Student: The target is proteasome assembly chaperone 3 from Trypanosoma: MEGPPPVCFRQCSFTYGAEPSTLHISQQCFSDYVWILVTEDDTCVPGVVLRFDPHDAGPCVGCESLNNLPSLPCEYLLGVRDHALTNILSSAIAHAIQSVGEQRPLLLCVSAAKTAKRLQTTEERMSFVRMVREKVVALAKGETC

The starting minibinder is: SNHRFYPVFIQVLKVVIKRKIKRLRPKEGLSEKELDRKGLKGAKMFFNIIANTPNTELISMSELLSKIALKV

Predicted complex (target, then binder):
């Protein structure tokens, strides 16, 4: 039997939409970093990779809507800032981590191109982002997803 | 199991370790090809170490990455 993952490893998987791929969110914690990966199906490519340090941001604002999320200072380590849904998703995840009081910097990998391609309307895209954010919050709190 | 994330994990670690090498060893004048090779070697070392670390220990990512970047 494979041993357990490294300390503070949490994961959830879910489907979204009528003809879904499976999305995977994993959280790997270190003493000084939190590493989150968002991938779909069996993809092996990282998509974009960014770093977000909560200490570089202002105080966390409570947001009633994802449309009003503040621009958070993220550094791209791999990939470029040229895909709107990926950017919104990354900002929502960074905000979610900030909202649970996490003080460690975040290393975030987002690879969700197949799902992004299927989402046609603004409402579908925002509903997806909201769900991913909710899953990240649940993982950060140790809750079942 | 972490193995489905291994290819993604390795690619991200390679990038991070190459950046660490450039910061910690700037006077060596390493080529991009040499940095790629060292980054990959370091990424595999990092993964092996965390895979063999007991769940009761919480590793410093930054300290381990720096140690590896100086060693490779």
């Amino acid at each position: 039997m494979e041993g357990p993952p490294p300390v503070c490893f949490r994961q959830c998987s879910f489907t979204y939409g009528a003809e879904p791929s499976t999305l995977h969110i994993s959280q790997q914690c270190f003493s000084d970093y939190v590493w989150i990966l968002v991938t779909e199906d069996d993809t092996c490519v990282p998509g974009v990779v960014l770093r977000f340090d909560p200490h570089d941001a202002g105080p966390c604002v409570g947001c009633e809507s994802l449309n009003n999320l503040p621009s958070l200072p993220c550094e791209y380590l791999l990939g470029v800032r040229d895909h709107a849904l990926t950017n919104i998703l990354s900002s929502a995840i960074a905000h979610a981590i900030q909202s649970v009081g996490e003080q460690r910097p975040l290393l975030l990998c987002v690879s969700a191109a197949k799902t992004a391609k299927r989402l046609q309307t603004t409402e579908e895209r925002m509903s997806f982002v909201r769900m991913v954010r909710e899953k990240v919050v649940a993982l950060a709190k140790g809750e079942t997803c | 199991s972490n193995h489905r994330f291994y290819p993604v994990f390795i690619q991200v670690l390679k990038v991070v370790i190459k950046r660490k090498i450039k910061r910690l060893r700037p006077k060596e004048g390493l080529s991009e090809k040499e940095l790629d090779r060292k980054g990959l070697k370091g990424a595999k070392m990092f993964f092996n170490i965390i895979a063999n670390t007991p769940n009761t220990e919480l590793i410093s990512m930054s300290e381990l990455l720096s140690k590896i970047a100086l060693k490779v």

Tutor: All structures and binding changes here are computed predictions, unconfirmed by measurement.

Student: What do the binder mutations V8→S and R19→G do?

Tutor: They are predicted to impair binding severely. In helix 1, V8 sits against target L37, C44, V45 and P46, while R19 forms a salt bridge with target E75 and touches L77. The mutant cannot be placed reliably. It probably loses both nonpolar packing and a charge pair, in unknown shares.

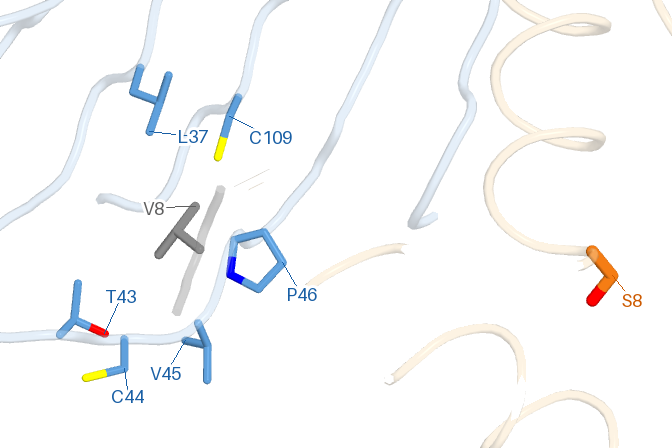
V8→S overlaid on the earlier pose, with the old side chain gray, the new one orange and target residues, including L37, C44, V45 and P46, blue. Dashes in these pictures mark polar contacts in a single prediction; the description keeps to bonds found in a majority of the models.

Student: What about V15→E with I59→V?

Tutor: Computed binding goes down. V15 in helix 1 grazes target L77, whereas E15 lies against L78. In the loop, V59 keeps the backbone hydrogen bonds to target S31 and adds contact with V7 and F30. A charge beside leucine may be the cost, but neither mutation is tested alone.

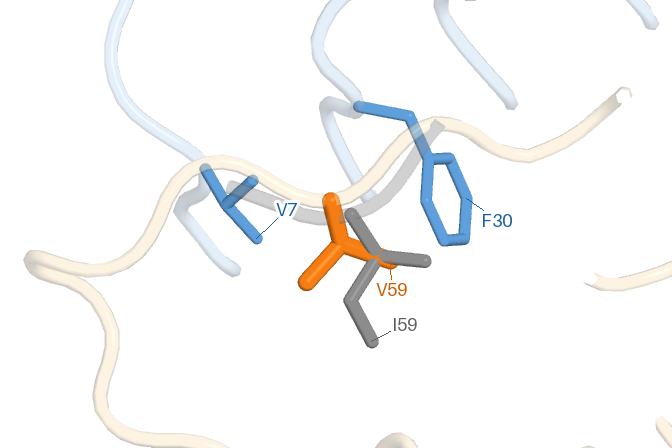
I59→V beside target V7 and F30.

Student: And N55→I?

Tutor: Computed binding falls sharply. This loop asparagine only brushes target P6 and V7, and the mutant has no dependable pose. Such light contacts don't explain so large a loss.

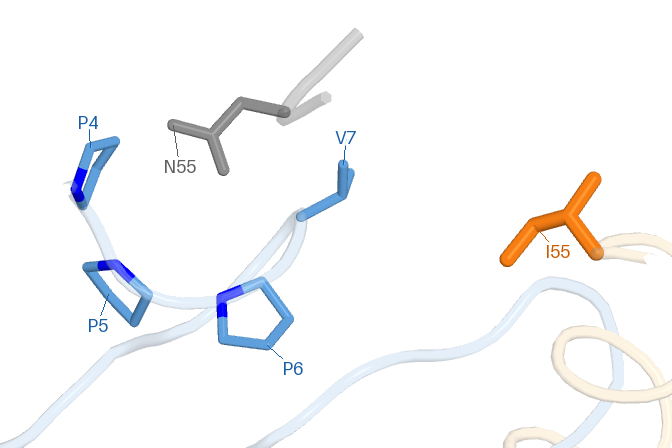
N55→I overlaid on the earlier pose, near target P4, P5, P6 and V7.

Student: How does L13→P fare?

Tutor: It is predicted to impair binding greatly. L13 rests on target W35, and with proline the binder's placement becomes uncertain. Proline lacks the backbone NH that a helix uses for hydrogen bonding, so it may distort helix 1.

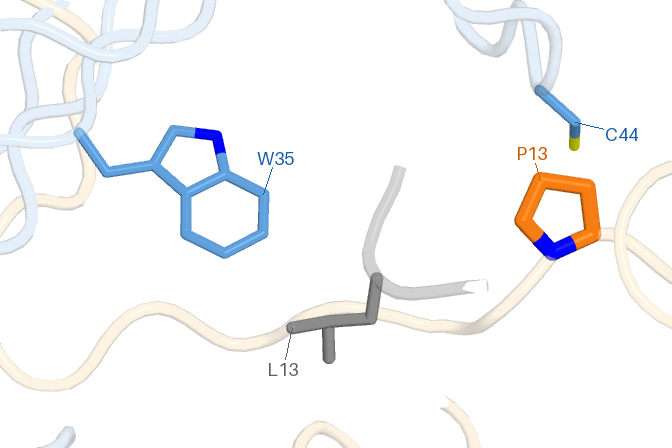
L13→P overlaid on the earlier pose, near target W35 and C44.

Student: What happens with H3→K and M61→H?

Tutor: Computed binding stays about level, so neither is kept. Position 3 has no lasting target contact either way. In helix 3, H61 preserves methionine's packing against target F30, Y33 and W35 and its backbone bond to D32, adding a hydrogen bond to W35. Elsewhere, binder T56 gains contacts while V8 and L58 lose some.

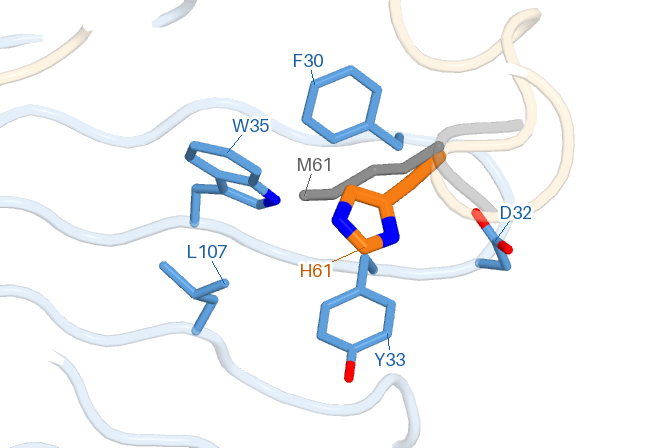
M61→H among target F30, D32, Y33 and W35.

Student: And F9→G together with V12→T?

Tutor: Computed binding drops steeply. Both helix 1 residues lean on target W35, and V12 also reaches V49 and L107. No trustworthy pose emerges for the mutant. Removing a ring and adding a hydroxyl probably weakens this hydrophobic patch, and glycine may loosen the helix.

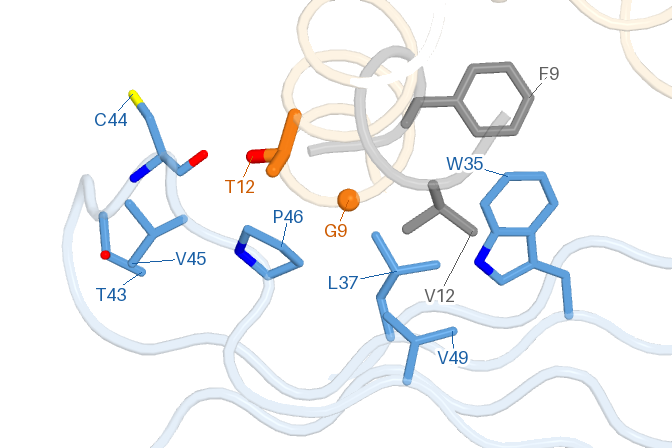
F9→G and V12→T overlaid on the earlier pose, near target W35, L37 and V49.

Student: What does S60→Q do?

Tutor: It is predicted to impair binding heavily. S60, in the loop, hydrogen-bonds to target D32, while the mutant has no clear placement. Glutamine is also polar, but may be too long for that geometry.

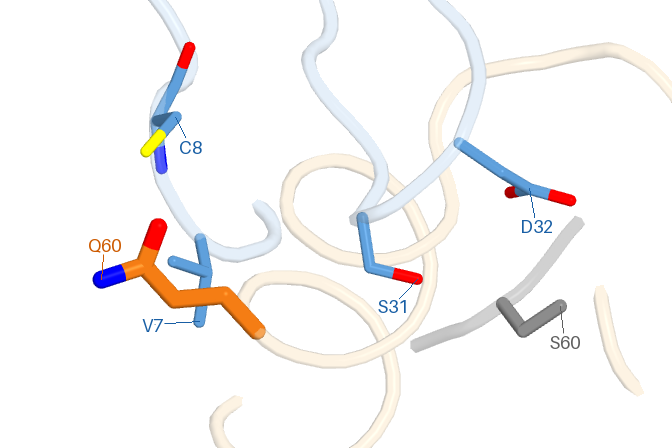
S60→Q overlaid on the earlier pose, near target S31 and D32.

Student: And F46→D?

Tutor: Computed binding goes far down. F46 in helix 2 lies against target F30, and the mutant's pose is unresolved. A short, charged aspartate is presumably a poor partner for that aromatic ring.

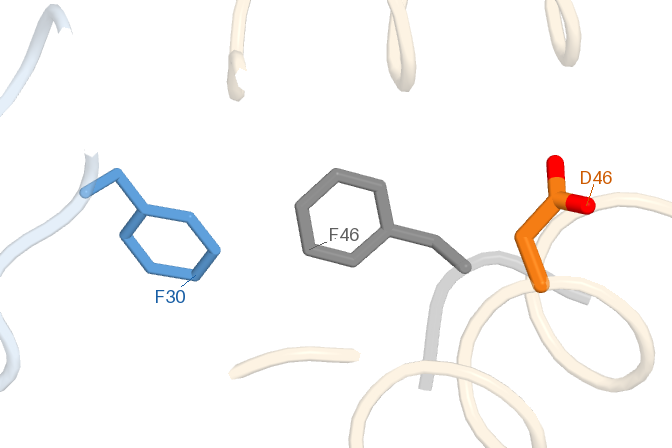
F46→D beside target F30.

Student: What about K20→E?

Tutor: It is predicted to improve binding, making this mutant the best design so far. Neither side chain at this helix 1 position holds a target contact. Binder T56 gains hydrogen bonds to target Q28 and the C29 backbone and touches F30, while binder L58 leaves target F30 and S31. Those shifts also accompany H3→K with M61→H, without benefit, so contacts don't settle the cause. Longer-range electrostatics may contribute.

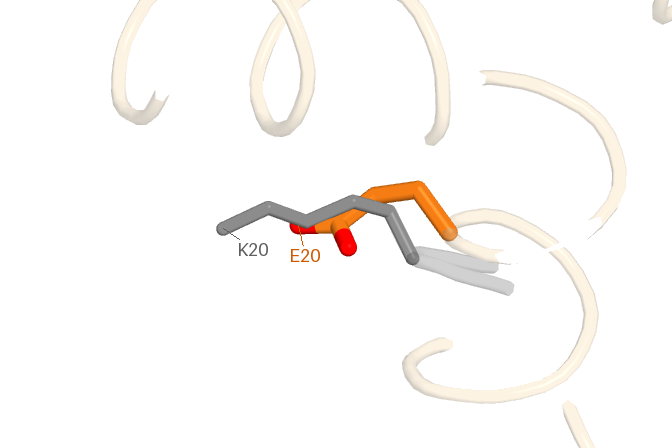
K20→E, with no target residue close enough to draw.

Student: With E20 carried forward, what do N2→M and L13→A do?

Tutor: Computed binding goes up, and both join the best design so far. N2 has no stable partner, but M2 reaches target F9, a suitable ring for a flexible nonpolar chain. A13 only skims target W35, which binder F46 now contacts. Neither mutation can take sole credit. Still, leucine appears dispensable here, suggesting that proline's problem is the backbone.

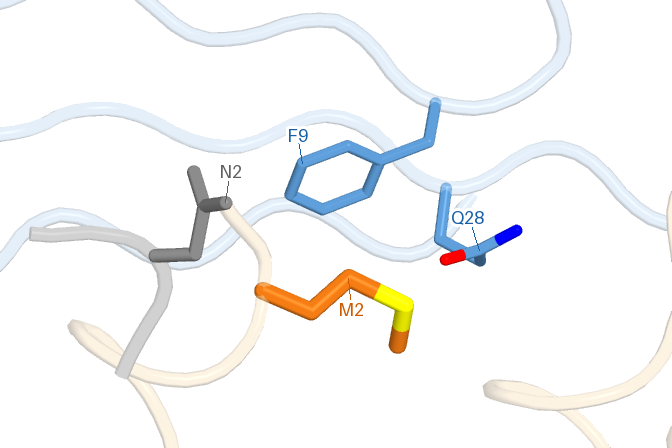
N2→M near target F9 and Q28, with the old binder overlaid on the new pose.

Student: On that design, what does V12→R do?

Tutor: It is predicted to impair binding severely. V12 nestles among target W35, V49 and C109, and arginine retains only C109. The binder shifts, and its V8 loses target C44 and P46. This hydrophobic site seems unable to house a long, charged chain.

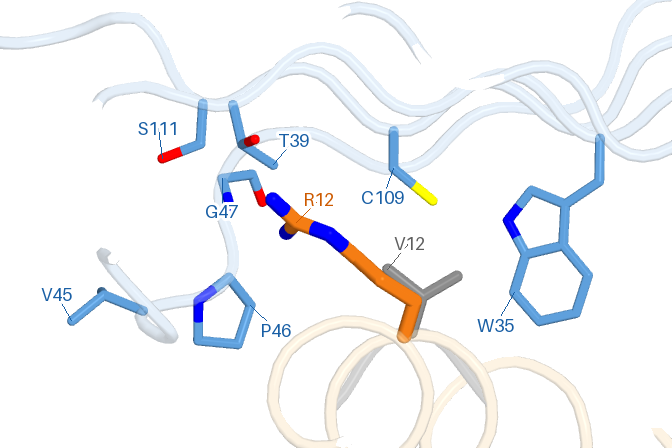
V12→R near target W35, P46 and C109.

Student: How about N55→L with T56→L?

Tutor: Computed binding falls a long way. N55 has only glancing contacts, but T56 hydrogen-bonds to target Q28 and C29 and touches F30. Neither leucine engages the target steadily, the pose moves, and binder E57 loses its backbone pairing with target C29. Losing threonine's hydroxyl plausibly matters, though N55→I warns that position 55 could contribute too.

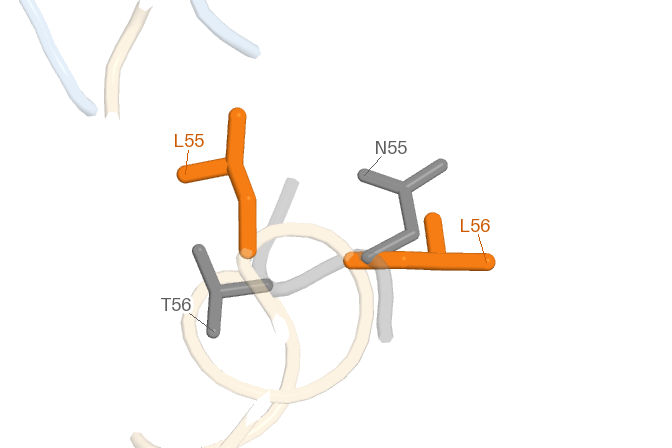
N55→L and T56→L, with the old binder overlaid on the new pose and no target residue near enough to draw.

Student: And A13→Y with F46→V?

Tutor: The pair is predicted to impair binding. Y13 makes fuller contact with target W35 than alanine does, but V46 gives up phenylalanine's hold on target F30 and W35. The smaller side chain at 46 is the likelier cause, consistent with F46→D.

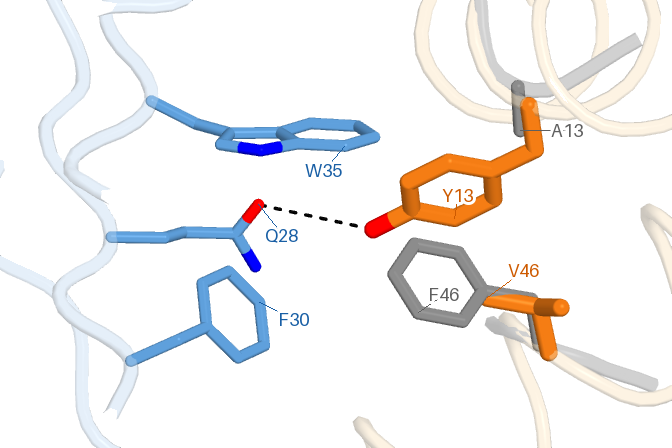
A13→Y and F46→V near target Q28, F30 and W35.

Student: What comes of F5→Q and V8→Y?

Tutor: Computed binding is essentially unchanged, so the best design so far stands. F5 covers target strand residues including F9, H24, I25 and L37. Q5 trades much of that packing for hydrogen bonds to target Q11, S26, T39 and nearby backbone. Y8 keeps valine's contacts with target T39, T43 and P46, loses C44, and adds V45, C109 and S111. With contacts also shifting elsewhere, gains and losses may cancel.

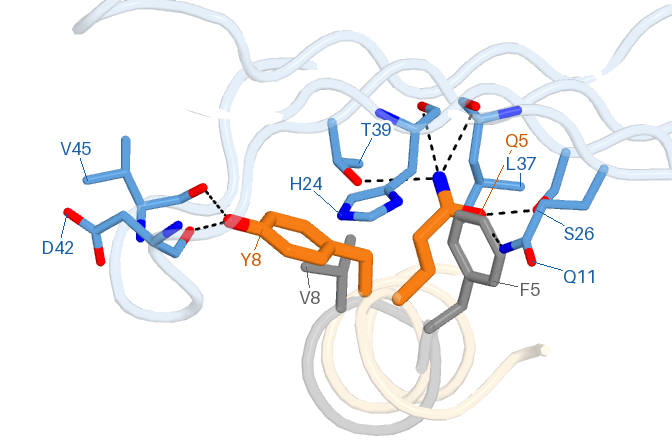
F5→Q and V8→Y near target Q11, H24, S26, T39 and V45.

Student: What about R4→E with I50→F?

Tutor: Computed binding goes down. R4 in helix 1 hydrogen-bonds to target Q11 and H24, whereas E4 hardly reaches Q11. In helix 2, F50 keeps isoleucine's contact with target F30 and adds F9 and Q28. The lost bonds may outweigh that packing, or the ring itself may fit poorly.

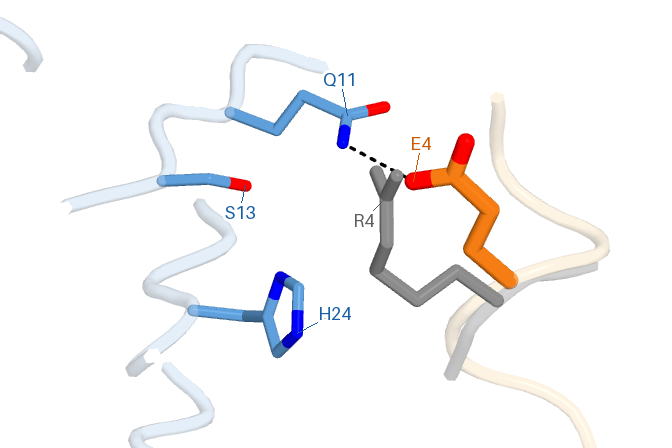
R4→E near target Q11, S13 and H24.

Student: And V12→N?

Tutor: This mutation is predicted to impair binding. Asparagine keeps target C109 but loses W35 and V49. It is nearer valine's size than arginine is, which may explain the milder loss, but its amide seems ill suited to nonpolar neighbours.

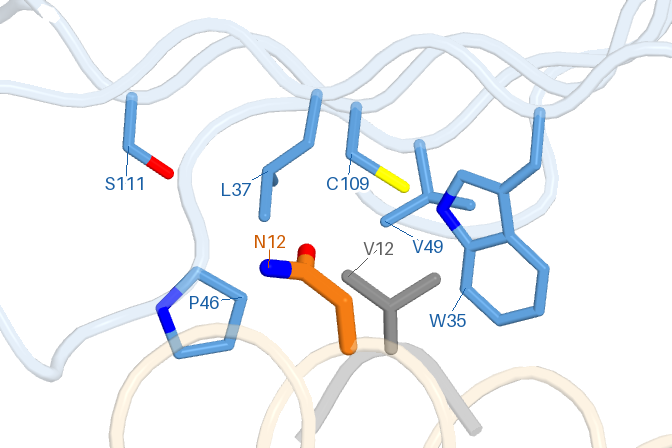
V12→N among target W35, V49 and C109.

Student: Which design is best overall?

Tutor: The one carrying N2→M, L13→A and K20→E, with computed binding far above the start: SMHRFYPVFIQVAKVVIKREIKRLRPKEGLSEKELDRKGLKGAKMFFNIIANTPNTELISMSELLSKIALKV

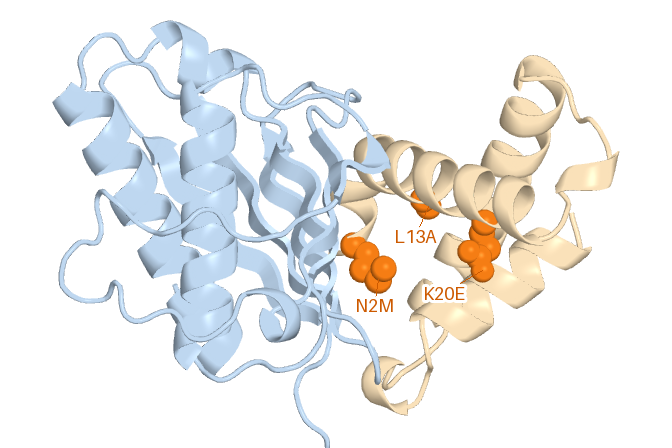
The final complex, with the target pale blue, the binder pale orange and the side chains changed by N2→M, L13→A and K20→E as orange spheres.

Student: What does this target want from a binder?

Tutor: The predictions favor nonpolar cover for target W35, F30 and their neighbours. On the binder, that means a compact hydrophobic residue at 12 and an aromatic ring at 46, supported by F9, I50 and methionine or histidine at 61. They also favor a hydrogen-bonding loop along target Q28 to D32, with small hydroxyl side chains at binder 56 and 60, backbone pairing through 57 and 59, and asparagine retained at 55.

Paired mutations suggest, less firmly, keeping binder R4 for target Q11 and H24, keeping binder R19 for target E75, and combining methionine at 2 with alanine at 13. Binder positions 5 and 8 accept either phenylalanine with valine or glutamine with tyrosine, and 20 prefers glutamate to lysine despite making no steady contact. The predictions argue against proline within helix 1, polar or charged residues at 12, small or acidic ones at 46, a longer side chain at 60, and hydrophobic replacements at 55 and 56.